Side-chain changes in a nanobody against a Roseovarius DUF6894 protein

The starting design is a 126-residue nanobody (VHH), modelled against a DUF6894 family protein from Roseovarius, or possibly one domain of it.

Target sequence: MAHFYFDVNDGRKRSVDDYGVTYNIKDEAKQAAMRELSLIIRDDLPDGERANYVVTVRDETSTPIYVVMAAVMGESLLEYT

Starting nanobody: QVQLVESGGGPVEAGGSLRLSCAASGRDVSSVNIAWFRQAPGKEREFLSVLYGDGDAISIADSVKGRFTMSRDPAKITVYLQMNGLKPEDTAVYYCAASQRLALFLRDRYEDYYDWGQGTQVTVSS

Backbone model:
Amino acid sequence: MAHFYFDVNDGRKRSVDDYGVTYNIKDEAKQAAMRELSLIIRDDLPDGERANYVVTVRDETSTPIYVVMAAVMGESLLEYT
Amino acid sequence: QVQLVESGGGPVEAGGSLRLSCAASGRDVSSVNIAWFRQAPGKEREFLSVLYGDGDAISIADSVKGRFTMSRDPAKITVYLQMNGLKPEDTAVYYCAASQRLALFLRDRYEDYYDWGQGTQVTVSS
Repeated sequence: MAHFYFDVNDGRKRSVDDYGVTYNIKDEAKQAAMRELSLIIRDDLPDGERANYVVTVRDETSTPIYVVMAAVMGESLLEYT
Repeated sequence: QVQLVESGGGPVEAGGSLRLSCAASGRDVSSVNIAWFRQAPGKEREFLSVLYGDGDAISIADSVKGRFTMSRDPAKITVYLQMNGLKPEDTAVYYCAASQRLALFLRDRYEDYYDWGQGTQVTVSS
């Protein structure tokens, strides 16, 4: 079993994970961080602005071991026909 | 939409044990995240634990870590909360709740769970 913490910064708020997640298979934390990033983007995508999302994985000693980041940008395109 | 039914509550002496069950049914029940919350009189609902539907990964609140454990039957339709070393302050209505796509940082927010059971009373006497 392995226990990891997933901290989130979504450009507006920083959330420190005090609970963590326990996995039976220790190599799941990287995939979990990627999945967390996708869920944050789905639920919090800002209209017409840049958004930067950072998920940081910490091990049981609070040591950061993995980070995943995404930037989302939207831009209006004017269409003249 | 998931239907949830809790059972297994009741009176118990301090130091005793209970196992609560949450029977889940409905669409996509095998992939839903199922959590336990409790509500003592005059308090807000308190997050206890969640089992994530995409595996067997678990988060548990520090207030009950080491005393409460969460598990699922092999068929993935019943989730259990094993409660050991019960104390009078554990007296509450215990709820299971479901959410389909739950970000980890929202796991303890009851507002992000959309399907709820009716609850089962646990009363711990001193």

The nanobody's CDR2 loop lies along a target strand, where its Ile58 forms a backbone hydrogen bond with the target's Thr22. CDR3 reaches from the target's helical Glu36, Leu39, Ile40 and Arg42 to a loop bearing Asp17 and Tyr19, and framework Phe47 also rests on that tyrosine.

All structures and binding effects described here are computed, not measured. Numbering is sequential along each chain and follows no antibody scheme. Each variant is compared with the parent sequence, the best design up to that point. Substituted residues always belong to the nanobody, and the partners they touch belong to the target.

1. What do Asp54 to Arg and Leu102 to Phe do together? Asp54 in CDR2 forms a salt bridge with Arg35, while Leu102 in CDR3 only grazes Leu39. Prediction: The variant is far less likely to bind, by the model, and the parent stays. No reliable pose emerges. An arginine facing Arg35 could turn attraction into repulsion, though the bulkier phenylalanine may also contribute.

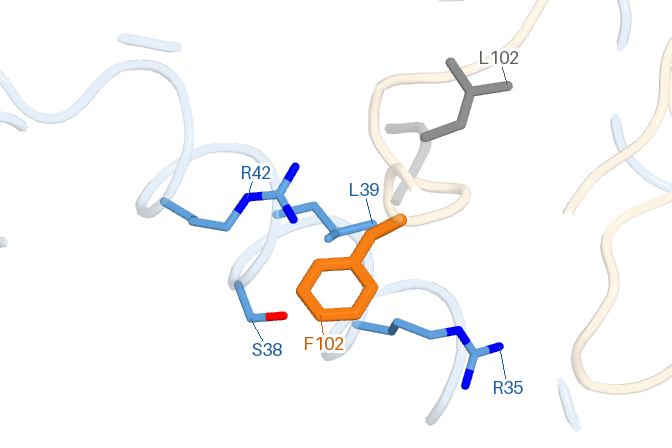
Leu102 to Phe on the parent's pose near Arg35, Leu39 and Arg42, with the old side chain gray, the new one orange and target residues blue. Here and below, any dashes link polar atoms that lie close in one sampled model; the text counts only contacts that most of the models share.

2. How does Leu104 to Ile fare? This CDR3 leucine packs against Phe6, Val21 and Glu36, and its backbone hydrogen-bonds to Glu36. Prediction: The effect is strongly negative, so leucine is retained. The model cannot place the variant with confidence. Isoleucine is similarly hydrophobic but branches nearer the backbone, which may fit poorly in this version of the loop.

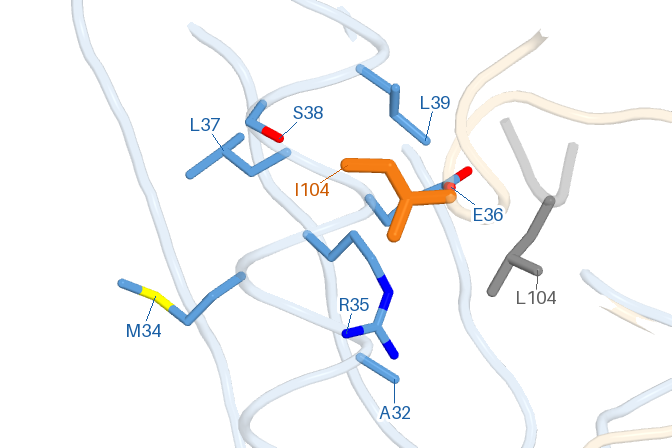
Leu104 to Ile on the parent's pose, near Ala32, Arg35, Glu36 and Leu39.

3. What follows from Arg101 to Glu, Leu104 to His and Arg107 to Leu, all in CDR3? Arg101 lies against the like-charged Arg42 and bonds to it through its backbone, and Leu104 contacts Phe6, Val21 and Glu36. Arg107 forms a salt bridge with Asp17, packs against Tyr19 and hydrogen-bonds to the Gly20 backbone. Prediction: The set is very harmful and is dropped. It yields no dependable pose. Leucine cannot make Arg107's polar bonds, and histidine brings polarity to a hydrophobic contact, so either could mask the glutamate's effect.

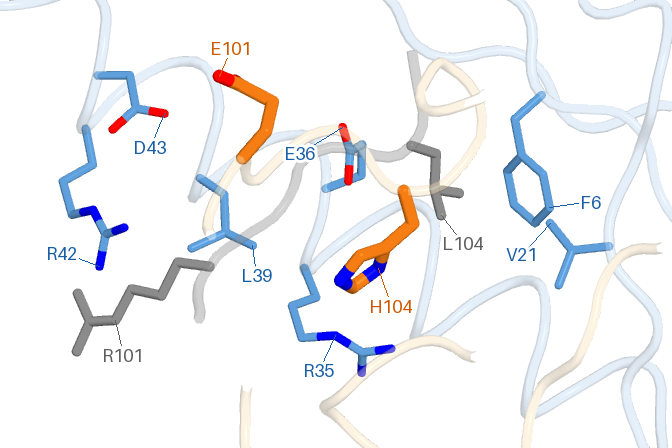
Leu104 to His and Arg101 to Glu, with Phe6, Val21, Glu36 and Arg42.

4. What about Ala103 to Pro? The small CDR3 alanine sits against Leu39. Prediction: Binding becomes much less likely, and the parent is unchanged. The placement is uncertain, so contacts offer no explanation. Proline restricts the backbone, which the loop may not accommodate with its present neighbours.

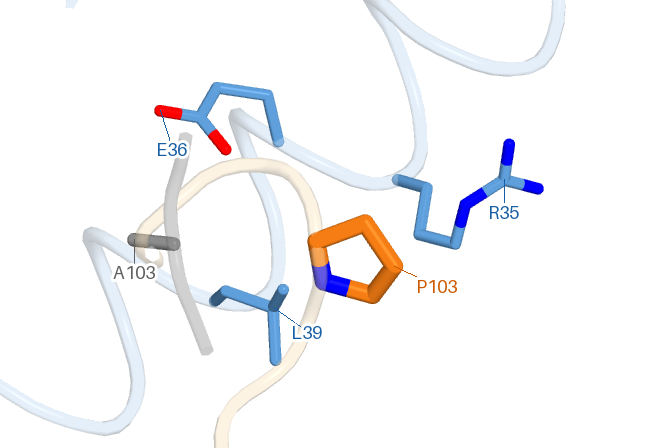
Ala103 to Pro on the parent's pose, beside Arg35, Glu36 and Leu39.

5. How does CDR2 respond to Asp54 to Ser and Ala57 to Val? Asp54 pairs with Arg35, and Ala57 rests on Tyr23. Prediction: The effect is sharply negative, and neither substitution is kept. No trustworthy pose results. Serine gives up the charge that attracts Arg35, and valine may crowd the strand.

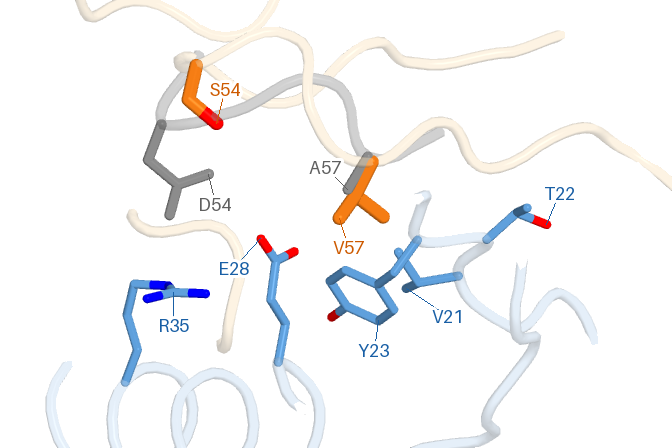
Ala57 to Val and Asp54 to Ser on the parent's pose, near Thr22, Tyr23 and Arg35.

6. What comes of Asp56 to Thr, Leu104 to Arg and Arg107 to Asn? Asp56 in CDR2 brushes Thr22 and Asn24, Leu104 meets Phe6, Val21 and Glu36, and Arg107 engages Asp17, Tyr19 and Gly20. Prediction: By the model, this variant is far less likely to bind, so the parent stands. Its position on the target is unresolved. Burying a charge beside Phe6 and Val21 is probably costly, and asparagine lacks the charge to pair with Asp17.

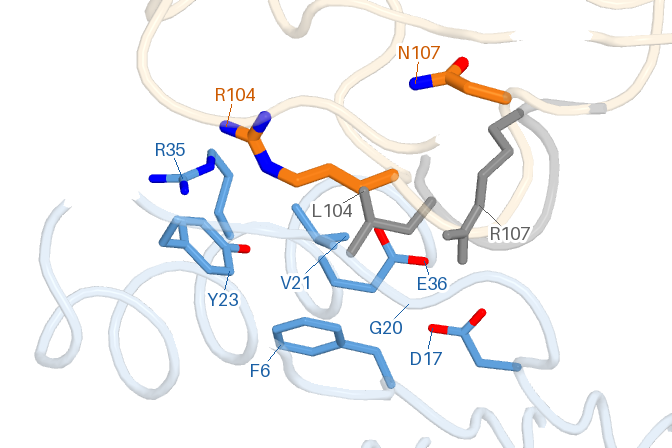
Leu104 to Arg and Arg107 to Asn on the parent's pose, with Phe6, Asp17, Val21 and Glu36.

7. What do Ala103 to Pro, Phe105 to Ser and Asp112 to Arg do in CDR3? Ala103 touches Leu39, Phe105 packs against Ile40 and bonds to Glu36 through its backbone, and Asp112 has no steady partner. Prediction: The combination is helpful and becomes the parent sequence. Pro103 still meets Leu39. Ser105 gives up the Ile40 packing but keeps the backbone bond and adds a side-chain hydrogen bond to Glu36, while Arg112 forms a salt bridge with Asp43. These polar contacts plausibly drive the gain, although neither is tested separately. Proline fared badly alone, so its effect seems to depend on its company.

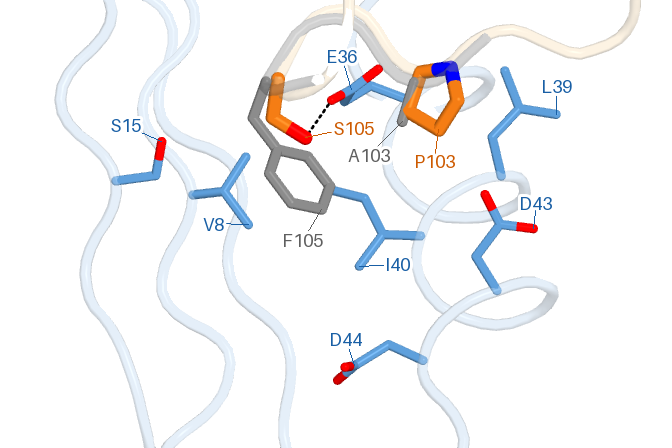
Phe105 to Ser and Ala103 to Pro, with Glu36, Leu39, Ile40 and Asp43.

8. How do Leu102 to Phe, Ser105 to His and Arg107 to Tyr fare? Leu102 lightly touches Leu39, Ser105 hydrogen-bonds to Glu36, and Arg107 spans Asp17, Tyr19 and Gly20. Prediction: The effect is strongly negative, and all three are discarded. The model finds no convincing pose. The added rings may crowd the interface, and tyrosine cannot replace the salt bridge to Asp17.

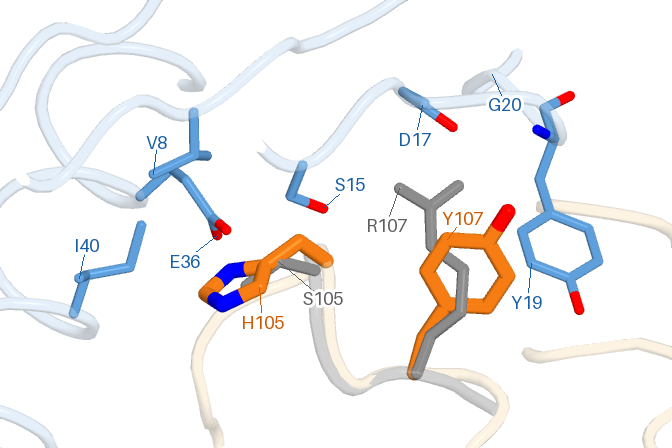
Ser105 to His and Arg107 to Tyr on the parent's pose, near Asp17, Tyr19, Glu36 and Ile40.

9. What happens with Pro103 to Met and Asp108 to Phe? Pro103 rests on Leu39, while Asp108 in CDR3 both packs against Tyr19 and hydrogen-bonds to it. Prediction: The pair is very harmful, leaving the parent in place. Met103 reaches Ile40 as well as Leu39, but Phe108 hardly meets Tyr19. Elsewhere, the nanobody's Ser59 gains contact with Val21, and its Leu104 trades Val21 for Ala32. Arg107 also loses its packing on Tyr19, and Arg112 its bridge to Asp43. The extra hydrophobic contact apparently cannot offset these losses.

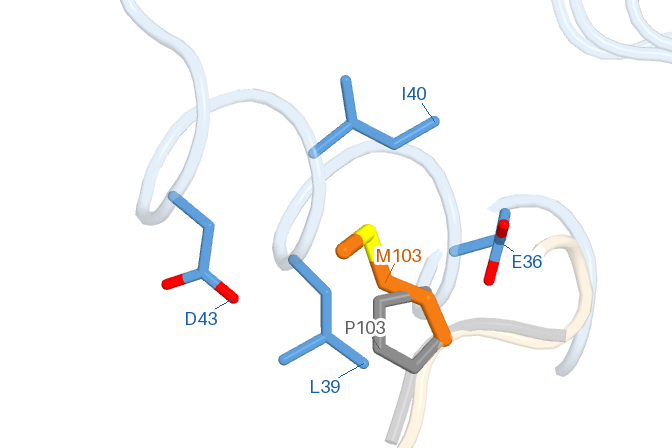
Pro103 to Met, with Glu36, Leu39, Ile40 and Asp43.

10. What is the effect of Gly55 to Leu and Ala57 to Phe in CDR2? Gly55 just reaches Asn24, and Ala57 lies against Tyr23. Prediction: The variant is much less likely to bind and is set aside. It has no well-defined pose. Both substitutions add bulk where the backbones run close together, and losing glycine may also strain the loop.

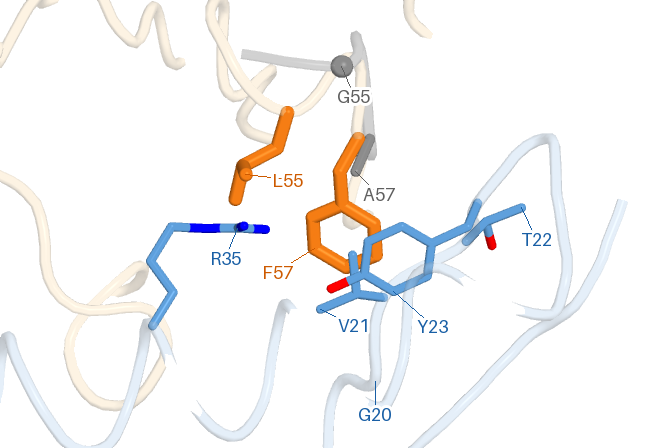
Ala57 to Phe and Gly55 to Leu on the parent's pose, beside Val21, Thr22 and Tyr23.

11. How do Arg107 to His and Arg112 to Lys compare with the parent? Arg107 bridges to Asp17 and contacts Tyr19 and Gly20, while Arg112 bridges to Asp43. Prediction: The effect is heavily negative, so both arginines remain. The model settles on no reliable arrangement. Histidine is shorter and usually neutral, and lysine keeps the charge but lacks arginine's broad hydrogen-bonding group, so both salt bridges could suffer.

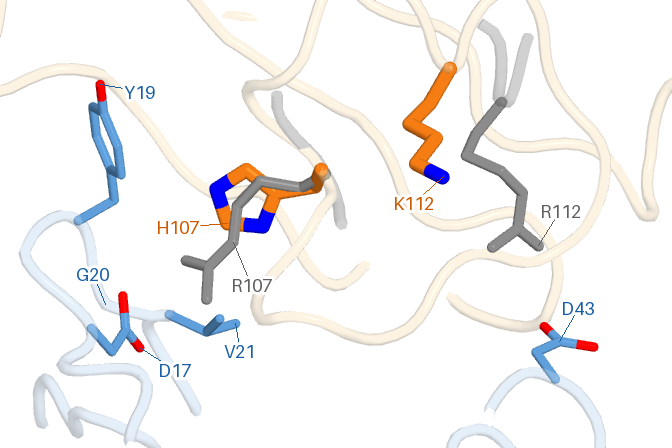
Arg107 to His and Arg112 to Lys, with Asp17, Tyr19, Gly20 and Asp43.

12. What results from Ser105 to Phe and Asp108 to Gly? Ser105 bonds to Glu36 through both side chain and backbone, and Asp108 packs and hydrogen-bonds with Tyr19. Prediction: Together they are very harmful, and the parent carries on. Phe105 packs against Val8, Ser15 and Ile40 but retains only the backbone bond to Glu36. Gly108 makes no lasting contact. As in variant 9, added hydrophobic packing seems not to repay lost polar bonds.

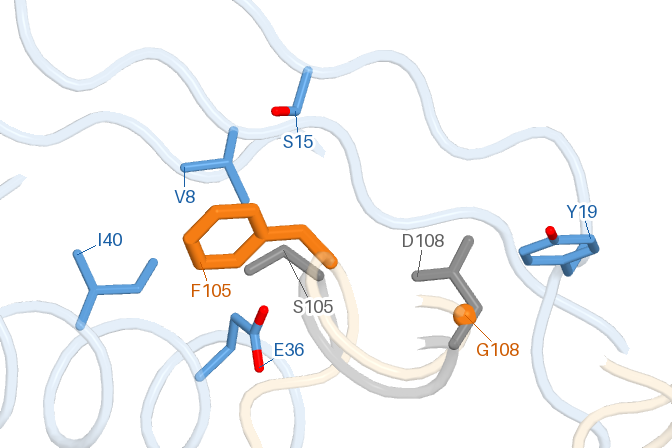
Ser105 to Phe and Asp108 to Gly, with Val8, Ser15, Tyr19, Glu36 and Ile40.

13. What do Ala57 to Tyr, Ser105 to Thr and Arg107 to Lys bring? Ala57 touches Tyr23, Ser105 bonds to Glu36, and Arg107 holds Asp17, Tyr19 and Gly20. Prediction: Binding is far less likely, and none is carried forward. The pose is too uncertain to interpret. Threonine and lysine are conservative choices, but lysine may not reproduce arginine's contacts, and tyrosine may be too large at position 57.

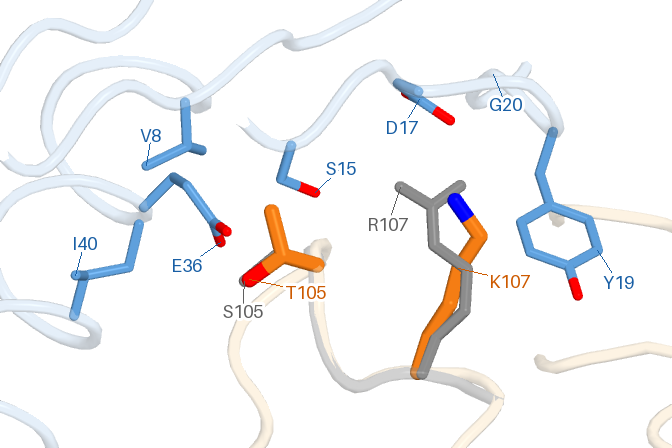
Ser105 to Thr and Arg107 to Lys on the parent's pose, near Asp17, Tyr19, Gly20 and Glu36.

14. What follows from Arg101 to Glu and Leu104 to Ile? Arg101 packs against Arg42, positive beside positive, and Leu104 contacts Phe6, Val21 and Glu36. Prediction: The effect is positive, and this variant becomes the parent sequence. Glu101 forms a salt bridge with Arg42, while Ile104 preserves the leucine's packing and backbone bond. Turning repulsion into attraction is the likeliest reason, though it is not isolated. Both substitutions appeared earlier in variants that fared poorly, isoleucine on its own, so the surrounding sequence seems to matter.

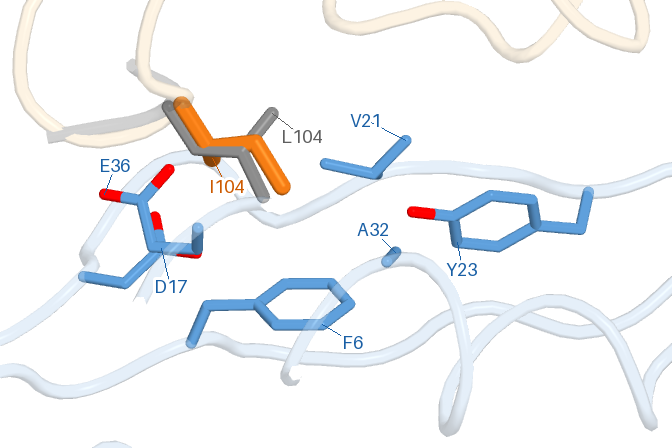
Leu104 to Ile, with Phe6, Val21, Ala32 and Glu36.

15. How does Tyr52 to Phe fare? This CDR2 tyrosine packs against Val21. Prediction: The substitution is helpful and joins the parent sequence. Phe52 keeps the Val21 contact, and the nanobody's Pro103 now also reaches Ile40. The tyrosine hydroxyl had no evident partner on the target, so a plain ring may better suit this hydrophobic spot.

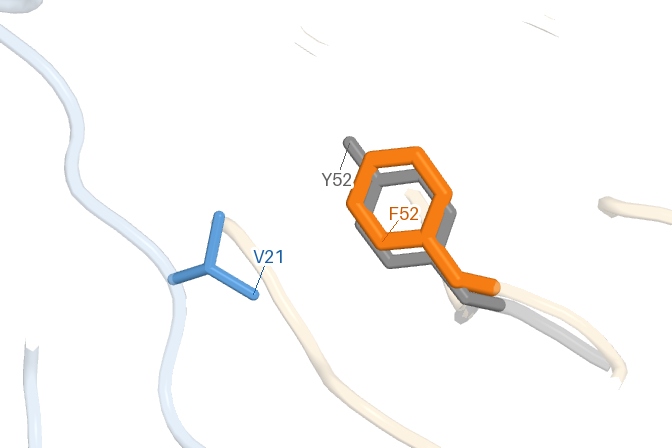
Tyr52 to Phe, beside Val21.

16. What happens with Phe52 to Tyr, Glu101 to Ser and Arg107 to Leu? Phe52 rests on Val21, Glu101 has a salt bridge and a backbone bond with Arg42, and Arg107 engages Asp17, Tyr19 and Gly20. Prediction: The variant is much less likely to bind, so the parent is kept. Tyr52 still meets Val21, but Ser101 only skims Leu39 and Arg42, and Leu107 retains just the Tyr19 packing. Losing both salt bridges probably explains much of the decline.

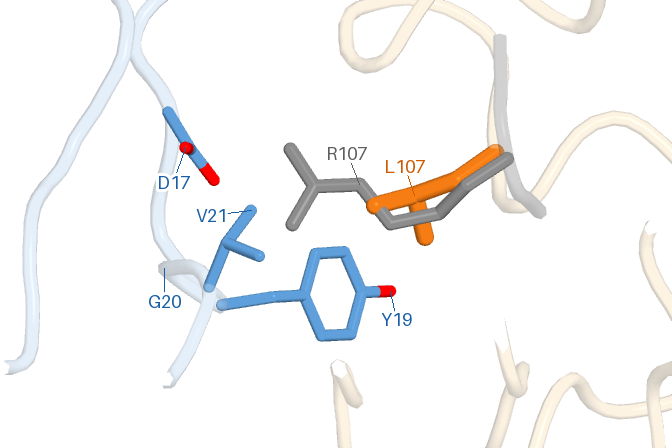
Arg107 to Leu, with Asp17, Tyr19, Gly20 and Val21.

The best design overall is variant 15, which carries Tyr52 to Phe, Arg101 to Glu, Ala103 to Pro, Leu104 to Ile, Phe105 to Ser and Asp112 to Arg. By the model, it is far more likely to bind than the starting design, and its interface is confidently placed.

Final nanobody: QVQLVESGGGPVEAGGSLRLSCAASGRDVSSVNIAWFRQAPGKEREFLSVLFGDGDAISIADSVKGRFTMSRDPAKITVYLQMNGLKPEDTAVYYCAASQELPISLRDRYERYYDWGQGTQVTVSS

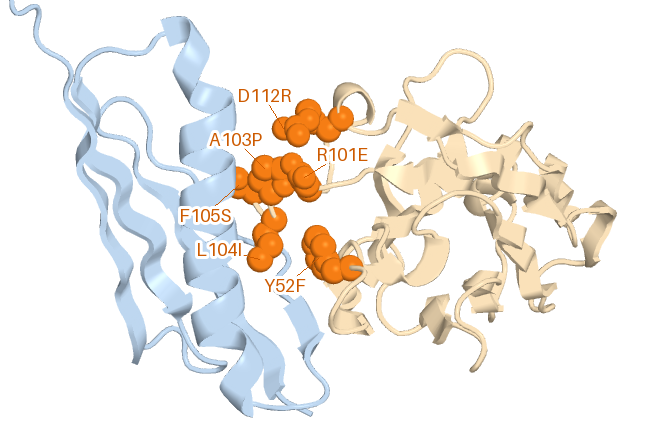
The whole final complex, with the target pale blue, the nanobody pale orange and the side chains that differ from the start as orange spheres.

Against this target, the predictions favor a hydrophobic centre surrounded by matched charges and hydrogen bonds. At the centre, the nanobody's Ile104 meets the target's Phe6 and Val21, Phe52 also rests on Val21, and Pro103 covers Leu39 and Ile40. Along the target helix, the favored side chains are an acid at 101 for Arg42, a small hydrogen-bond donor at 105 for Glu36, and arginine at 112 for Asp43. At the target loop, they are Arg107 for Asp17, Tyr19 and Gly20, and Asp108 for Tyr19. A small residue at 57 appears to suit the strand pairing between the nanobody's Ile58 and the target's Thr22.

The predictions discourage replacing Arg107 or Asp108, enlarging position 57, and putting polar side chains at 104, although each was tried only alongside other substitutions. Variants that replace Asp54 also fare poorly, even though its salt bridge is absent from the final interface. Finally, Pro103 and Ile104 are favored only in combination, since each alone is predicted to be very harmful to the starting design.